A surface that mixes greasy side chains with charged ones poses a double problem: a binder must cover the nonpolar patches while giving nearby polar groups a substitute for the water it displaces. The target here, a cupin domain-containing protein from Enterobacterales, presents such a surface, with aromatic and aliphatic residues lying beside arginines. The binder is a 126-residue nanobody, numbered sequentially rather than by an antibody scheme. All structures and effects on binding described here are computational judgments of a predicted interface, not measurements.

Target sequence: MWQDPETGYLRRHVSPGEMPVDLVSVELPANTAVPMPAISYVSRRQLIWVIEGTLTFEAGTSTYEMAAGDCLELGDPADCVFRNKTTQGCRYAVIVLRPA

Starting nanobody: QVQLQESGGGLVQAGGSLRLSCAASGNTFGILQMGWYRQAPGKERELVASILTDGYTFYADSVKGRFTISRDNAKNTVYLQMNSLKPEDTAVYYCAASEFVGLPPSPLLEEEVDYWGQGTQVTVSS

In silico complex, binder last:
């Protein structure tokens, strides 16, 4: 488990080792934005699944407002931002497929 | 099947510099993050620095401003330039690599390391 000292976002790798997927839990504090460069997901298929709260996911010129229960598969790589615009915490899962 | 080979460790006086190298070989195209851990006698192993394939870096607070991690993607090699060395930097330094990067990314977490080197000793004397 790791917490970014700058933004306070919390990351926990929850899947067991040797699985062909990685399941990661993320807690994004209220009023927080975390940028991510495009190159970080070029080689992987990935899903974002919001568990609690609201996530604003900005990818290139697109913006996705995701509520609890919403799931999004990431498209082509783009510079993106994970944003919580609300006054409450946001929790989501990231599912990352490892290459065959 | 990835093998990591460290080099560049040794004995240096306080205030001096060393450069560590770690070359990755084998089936390396899946590697997304590399970095350096260190372990001093009687202490837990700790992250020193890590670097994503795009060049984005993370540093432990204790080394910021003194250490620089870099990579040569053509050679699958990462470097740790260590300046202004202190006796408390004395440790075995381990190269580490992972085929995983989270969303958003983080430093290379120990539980996400897929491959470890054997370690190289760095000793800083006063």

The starting nanobody engages mainly through its CDR3 loop. Its F100 and L103 cover largely nonpolar parts of the target's strands, its P107 and L109 rest on target W2, and its E112 pairs with target R11. Substitutions are always in the binder, and the partners they contact belong to the target.

The first design, D54→T/P107→D/E111→Q/E112→M, is disfavored by the calculation relative to the start. It gives up the E112 salt bridge to target R11 and puts a carboxylate where proline lay on target W2. Either could be costly, but the variant has no reliable pose from which to read new contacts.

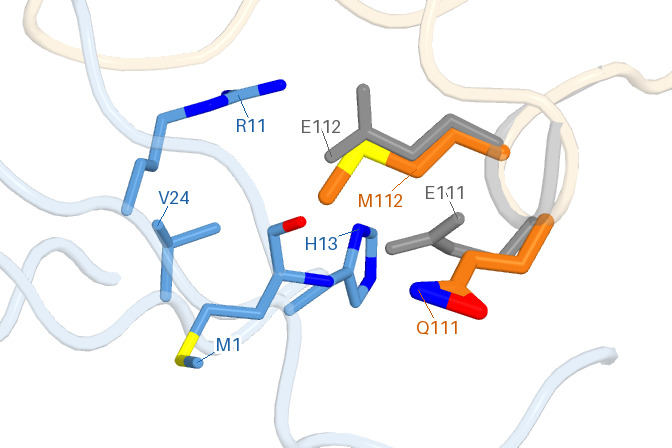
E112→M and E111→Q, laid onto the earlier pose near target M1, R11 and H13, with old side chains gray, new ones orange and target residues blue. Throughout, dashed lines are the polar contacts of just the one model drawn; some don't hold up in repeat predictions, and the text doesn't count them.

G30→R/G102→L/S106→H is also disfavored, and its placement is uncertain. In the starting complex, the backbone of G30 in CDR1 hydrogen-bonds to target R44, so arginine there could bring like charges together. Histidine also replaces the small S106 hydroxyl that bonds to target R11.

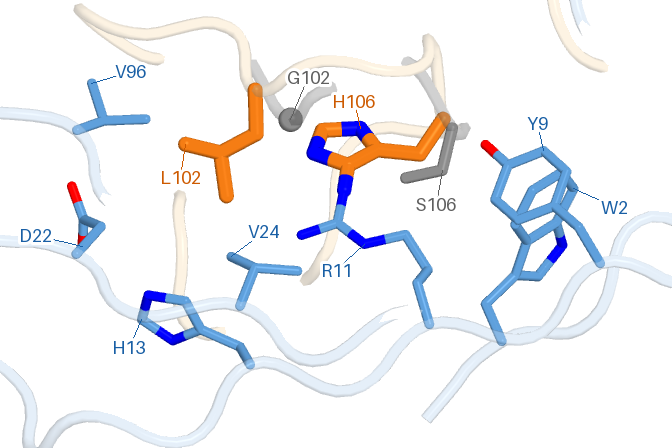
S106→H and G102→L with target W2, Y9, R11 and H13.

With G30→L/F100→T/G102→W/L103→F, the calculation sees little change. T100 loses the phenylalanine's packing on target H13, V24 and V96, but W102 now covers those residues, suggesting that one ring compensates for the other. F103 keeps much of the leucine's nonpolar surroundings, and L30 retains the backbone bond to target R44.

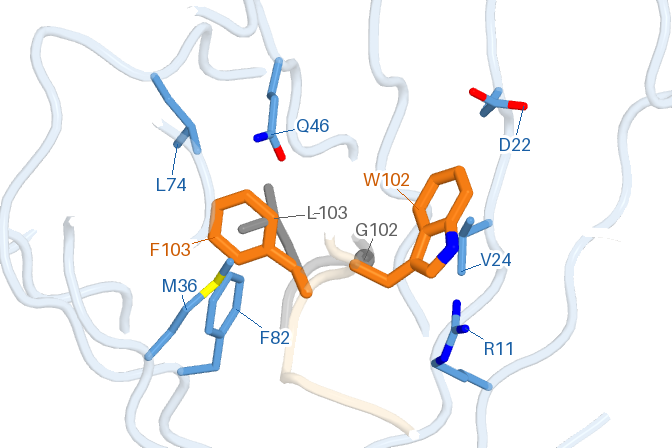
L103→F and G102→W among target R11, V24, M36, L74 and F82.

T53→W/P107→F/D114→E likewise comes out level with the start. The pose shifts: W53 in CDR2 lies against target P37, F107 still covers W2, and the acid at 114 exchanges R98 for R44. The new packing may offset lost backbone hydrogen bonds to target R44 and Y9.

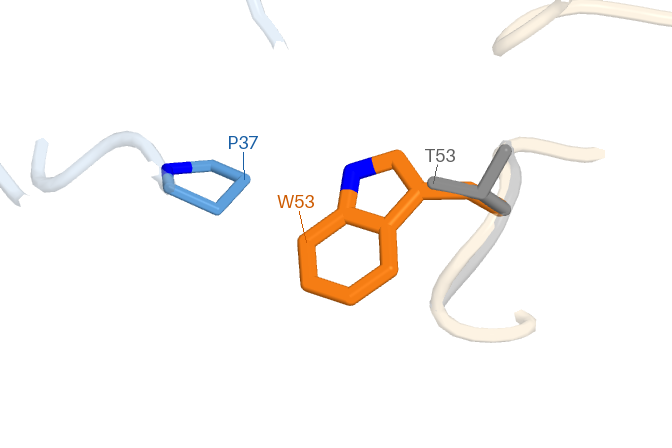
T53→W beside target P37, with the old binder laid onto the new pose.

The calculation disfavors G102→Y/P107→Q. Tyrosine adds bulk where glycine only grazed target R11 and M36, while glutamine makes the contact with W2 polar. Tryptophan was tolerated at 102 when F100 shrank, so crowding is possible, though no dependable pose confirms it.

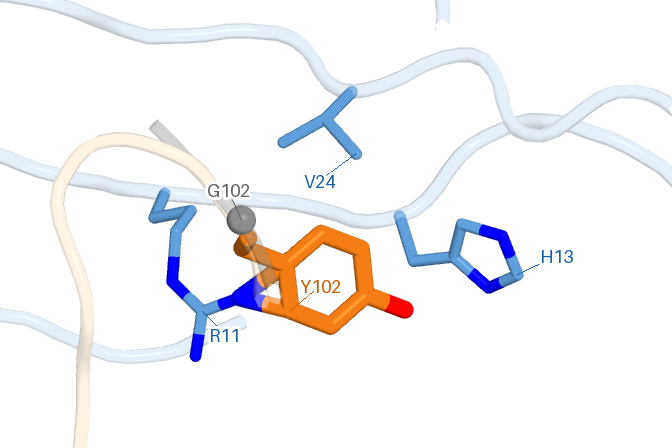
G102→Y with target R11, H13 and V24.

E112→W/D114→Y is disfavored as well and cannot be placed with confidence. The two acids formed salt bridges with target R11 and R98, respectively. Aromatic rings can stack on arginine but cannot balance its charge, which may account for the result.

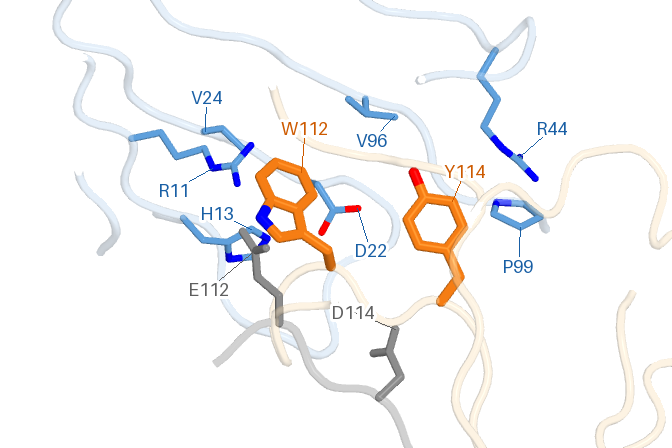
E112→W and D114→Y with target R11, H13, R44 and V96.

L52→Q/L103→I/S106→R is strongly disfavored. L52 had no persistent contact, whereas L103 nestled among target M36, Y41, Q46, F82 and V94. Isoleucine branches closer to the backbone, and arginine at 106 would put a positive charge beside target R11. Both are plausible penalties, but the pose is unresolved.

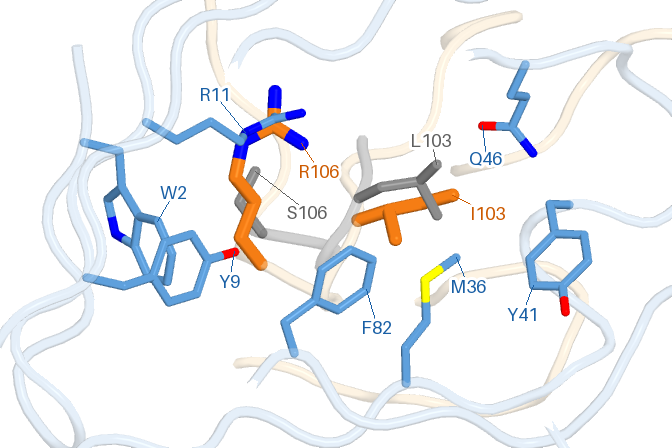
L103→I and S106→R, laid onto the earlier pose near target R11, M36, Y41 and F82.

P104→D/L109→I leaves the calculated standing essentially unchanged. Proline packed on target Y9, V34 and F82; aspartate keeps to Y9 and adds a salt bridge with R11, apparently trading nonpolar contact for charge pairing. I109 takes over the leucine's place on target W2.

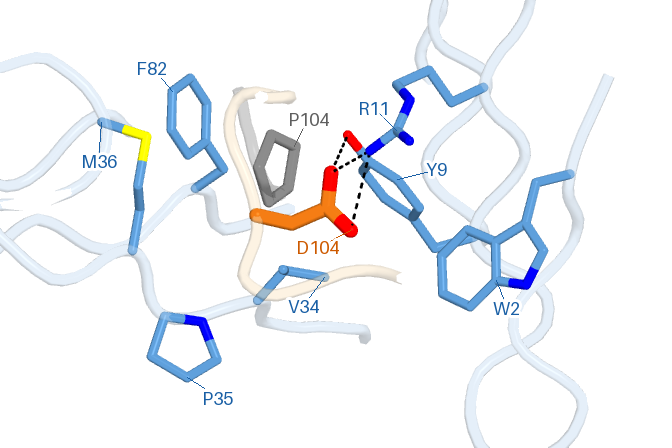
P104→D with target Y9, R11, V34 and F82.

S106→T/L109→S is disfavored by the calculation and yields no trustworthy pose. Threonine keeps a hydroxyl but adds a methyl group near target W2 and R11, while serine at 109 removes a hydrocarbon side chain from W2. Weaker coverage of that tryptophan is one possible cause.

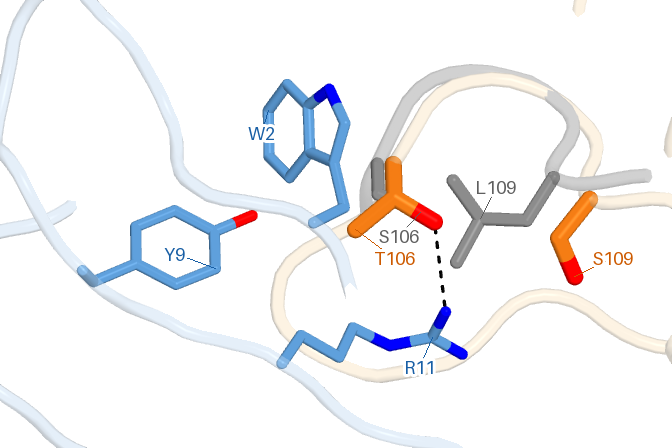
S106→T and L109→S with target W2, Y9 and R11.

The calculation weighs heavily against G102→M/L103→R/P107→E. Arginine replaces a leucine in largely nonpolar surroundings, and glutamate replaces the proline on target W2. Burying either charge would be expensive, although the uncertain pose leaves this an inference.

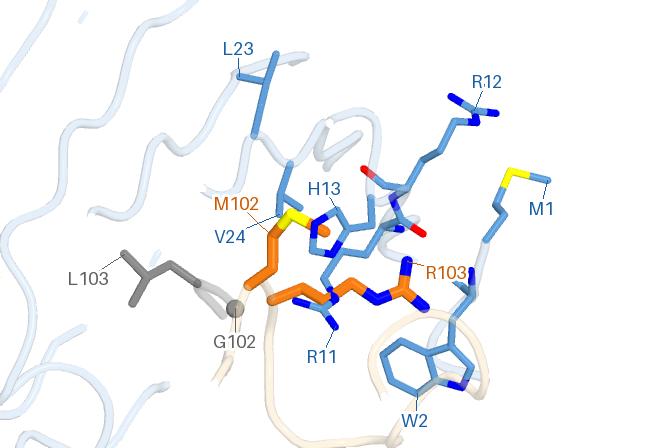
L103→R and G102→M, laid onto the earlier pose near target R11, H13 and V24.

L103→G/L109→I is neither favored nor disfavored. G103 scarcely reaches the leucine's former partners, I109 only brushes target W2, and the G102 backbone gains a hydrogen bond to target R11. The contacts do not readily explain why losing so much packing costs so little.

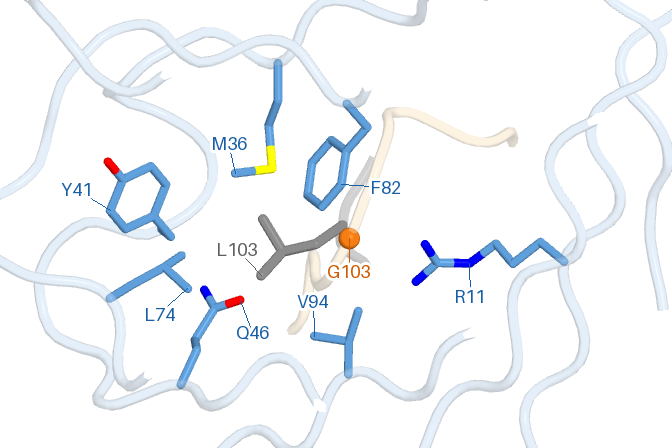
L103→G with target M36, Y41, F82 and V94.

G30→E/Q33→N/T57→I/F58→Y is strongly favored and becomes the best design so far. Where glycine offered target R44 a backbone hydrogen bond, E30 forms a salt bridge. The other new residues make no lasting contact. The pose also shifts: binder G102 bonds backbone to backbone with target S40, while L103 leaves M36 and F82. The charge pair is an attractive explanation, but no design isolates it.

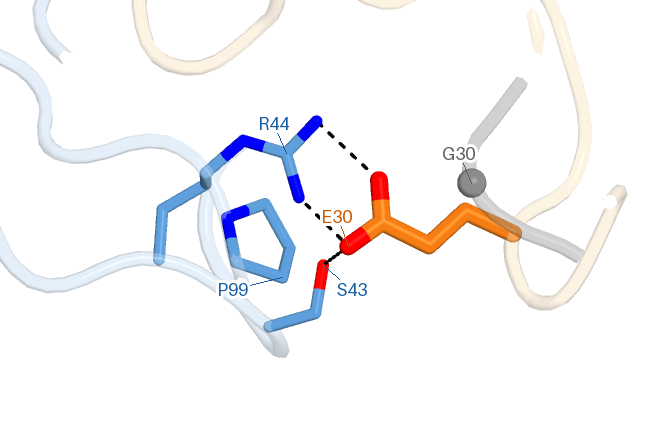
G30→E with target S43, R44 and P99.

Added to that design, L52→F/D54→E/F100→P is favored by the calculation and is carried forward. P100 gives up the ring's packing on target H13, D22 and V24 and makes a backbone hydrogen bond with V42. E54 lies on target I39 and S40 instead of P37, and F52 has no stable partner. Binder E99 also gains a salt bridge to target R44, so the benefit may come from reseating the loops.

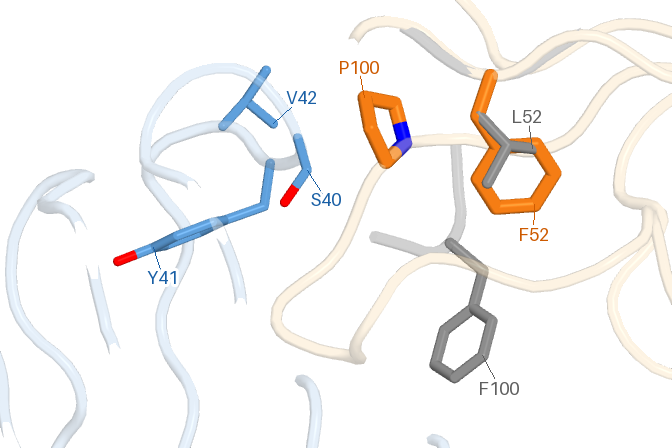
F100→P and L52→F near target S40, Y41 and V42, with the old binder laid onto the new pose.

V101→A/S106→G/E112→Y is disfavored against the new best. Alanine loosens the packing on target V96, and glycine loses the serine's hydrogen bond to R11. Tyrosine still lies on target H13 but forfeits both the hydrogen bond to it and the salt bridge to R11. Leaving that arginine short of partners probably contributes.

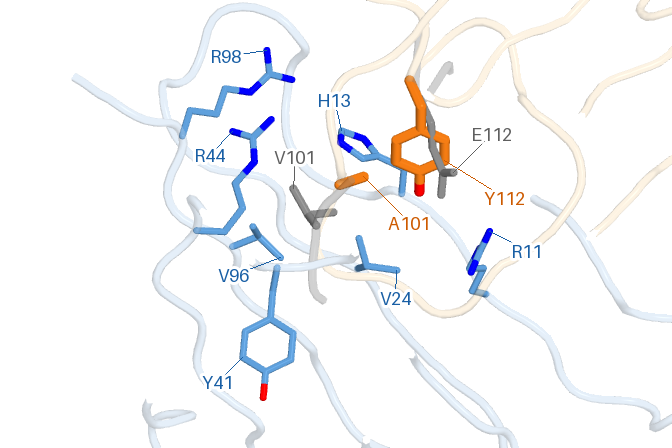
V101→A and E112→Y with target R11, H13 and V96.

The calculation also disfavors E30→S/N33→R/G55→T/P100→F. S30 hardly touches the target where glutamate packed on V42, and the restored F100 returns to H13, D22 and V24 at the expense of the backbone bond to V42. R33 brings a positive charge close to target R11, and binder E99 loses its salt bridge to R44. T55 makes no sustained contact. The electrostatic changes offer a likely, though unseparated, cause.

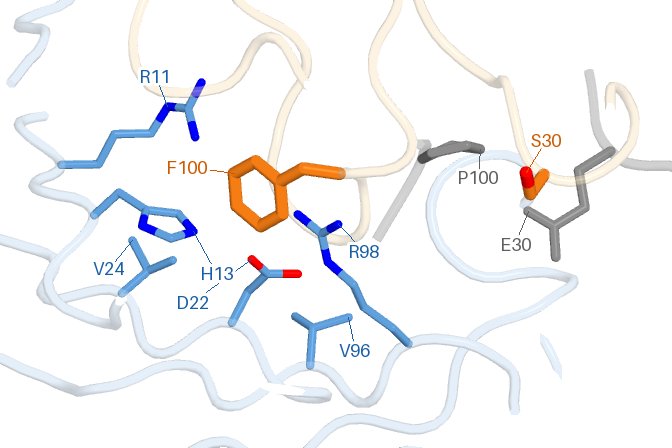
P100→F and E30→S with target R11, H13, D22 and V24, the old binder laid onto the new pose.

G55→T/V101→T is favored and becomes the best design so far. T55 in CDR2 stays clear of the target, and T101 touches V96 more lightly than valine did, so direct contacts do not explain the gain. Rearrangement might: binder F52 now packs on target I39, the P100 backbone switches from V42 to R44, and G102 regains its bond to S40.

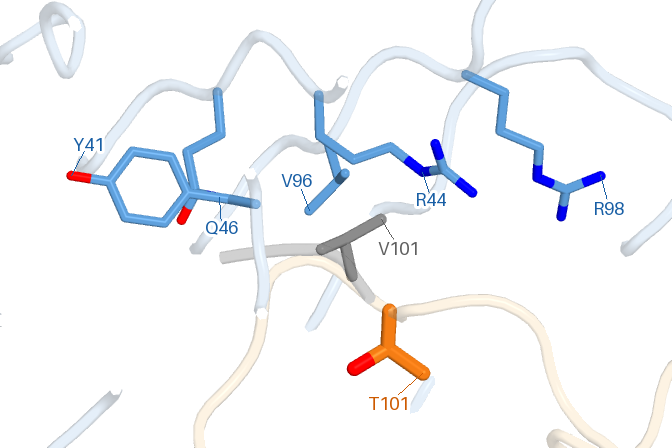
V101→T with target Y41, R44, Q46 and V96.

P104→L/P105→S/P107→N is strongly disfavored relative to that design, and no credible pose emerges. P104 packed on target Y9, V34, M36 and F82, P105 on P37, and P107 on W2. Removing the prolines together probably sacrifices both nonpolar contact and the stiffness of the loop.

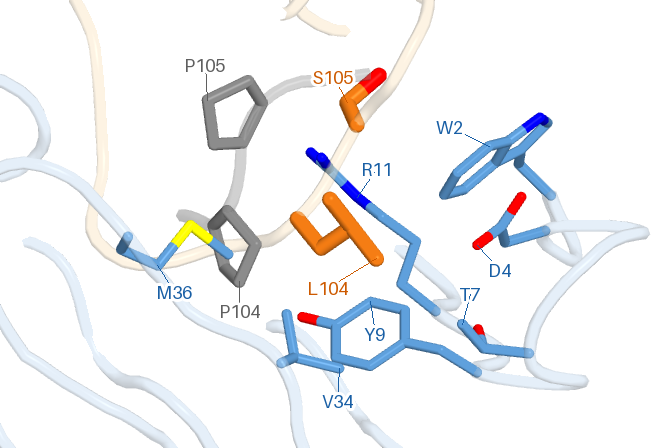
P104→L and P105→S with target Y9, R11, V34 and M36.

The calculation strongly disfavors G102→V/L103→I. V102 gains packing on target Y41, L74 and F82 and keeps the backbone bond to Q46, but loses the one to S40. I103 adds V96 to the leucine's partners, while binder E99 and P100 both lose their bonds to target R44. Adjacent β-branched residues may distort the loop at a cost that extra packing cannot repay.

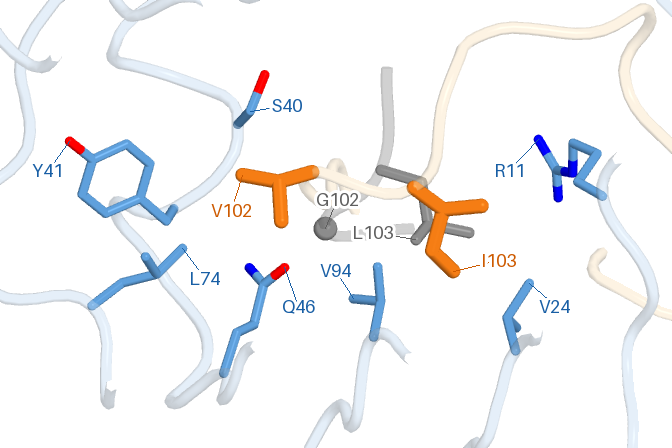
G102→V and L103→I with target V24, S40, Y41, Q46 and L74.

E99→W/L103→I/E112→Y is disfavored by a wide margin. I103 preserves the leucine's contacts with target R11, V24 and V94, but the new aromatic residues only skim the arginines that the glutamates paired with, R44 and R11. Binder E111 also loses its hold on target M1 and H13. The lost salt bridges are the most evident cause, although isoleucine may contribute.

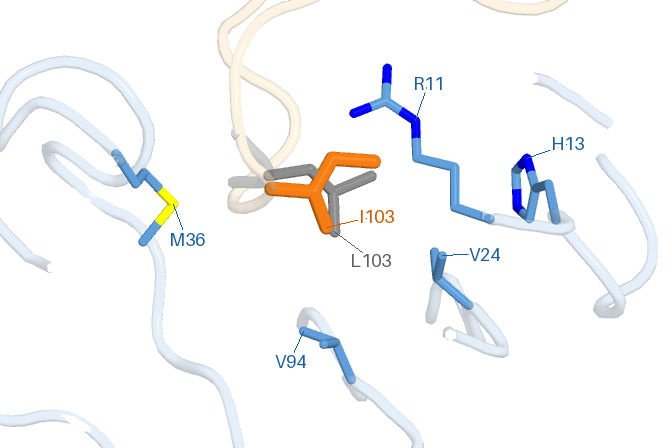
L103→I with target R11, H13, V24 and V94.

The best design overall therefore carries G30→E/Q33→N/L52→F/D54→E/G55→T/T57→I/F58→Y/F100→P/V101→T. The calculation favors it strongly over the start and models its interface with confidence.

Final nanobody: QVQLQESGGGLVQAGGSLRLSCAASGNTFEILNMGWYRQAPGKERELVASIFTETYIYYADSVKGRFTISRDNAKNTVYLQMNSLKPEDTAVYYCAASEPTGLPPSPLLEEEVDYWGQGTQVTVSS

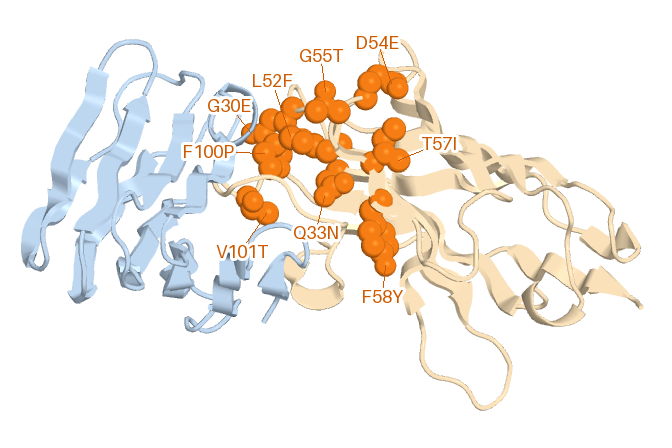
The final complex, with the target pale blue, the binder pale orange and side chains that differ from the start as orange spheres.

For this target, the predictions favor a binder that answers the arginines with acids: E30 and E99 for target R44, and E112 for target R11 and H13. The small hydroxyl of binder S106 also serves R11, and every design replacing S106 or E112 is disfavored, though always alongside other substitutions. In the preferred pose, proline at 100 and glycine at 102 present backbone groups to target R44, S40 and Q46. Nonpolar side chains complete the interface, with binder L103 on target V24 and V94, P104 on Y9, V34, M36 and F82, P105 and Y56 on P37, F52 on I39, and P107 and L109 on W2.

The predictions argue against positive charges near target R11 or R44, aromatic replacements for the paired glutamates, polar residues at binder 107 or 109, and removing the prolines at 104, 105 and 107 together. Position 103 tolerates phenylalanine or glycine in the starting background, yet every design with isoleucine or arginine there is strongly disfavored. Added bulk alone does not appear to help; the calculation seems to prefer a loop that keeps its charges paired and its backbone hydrogen-bonded to the target.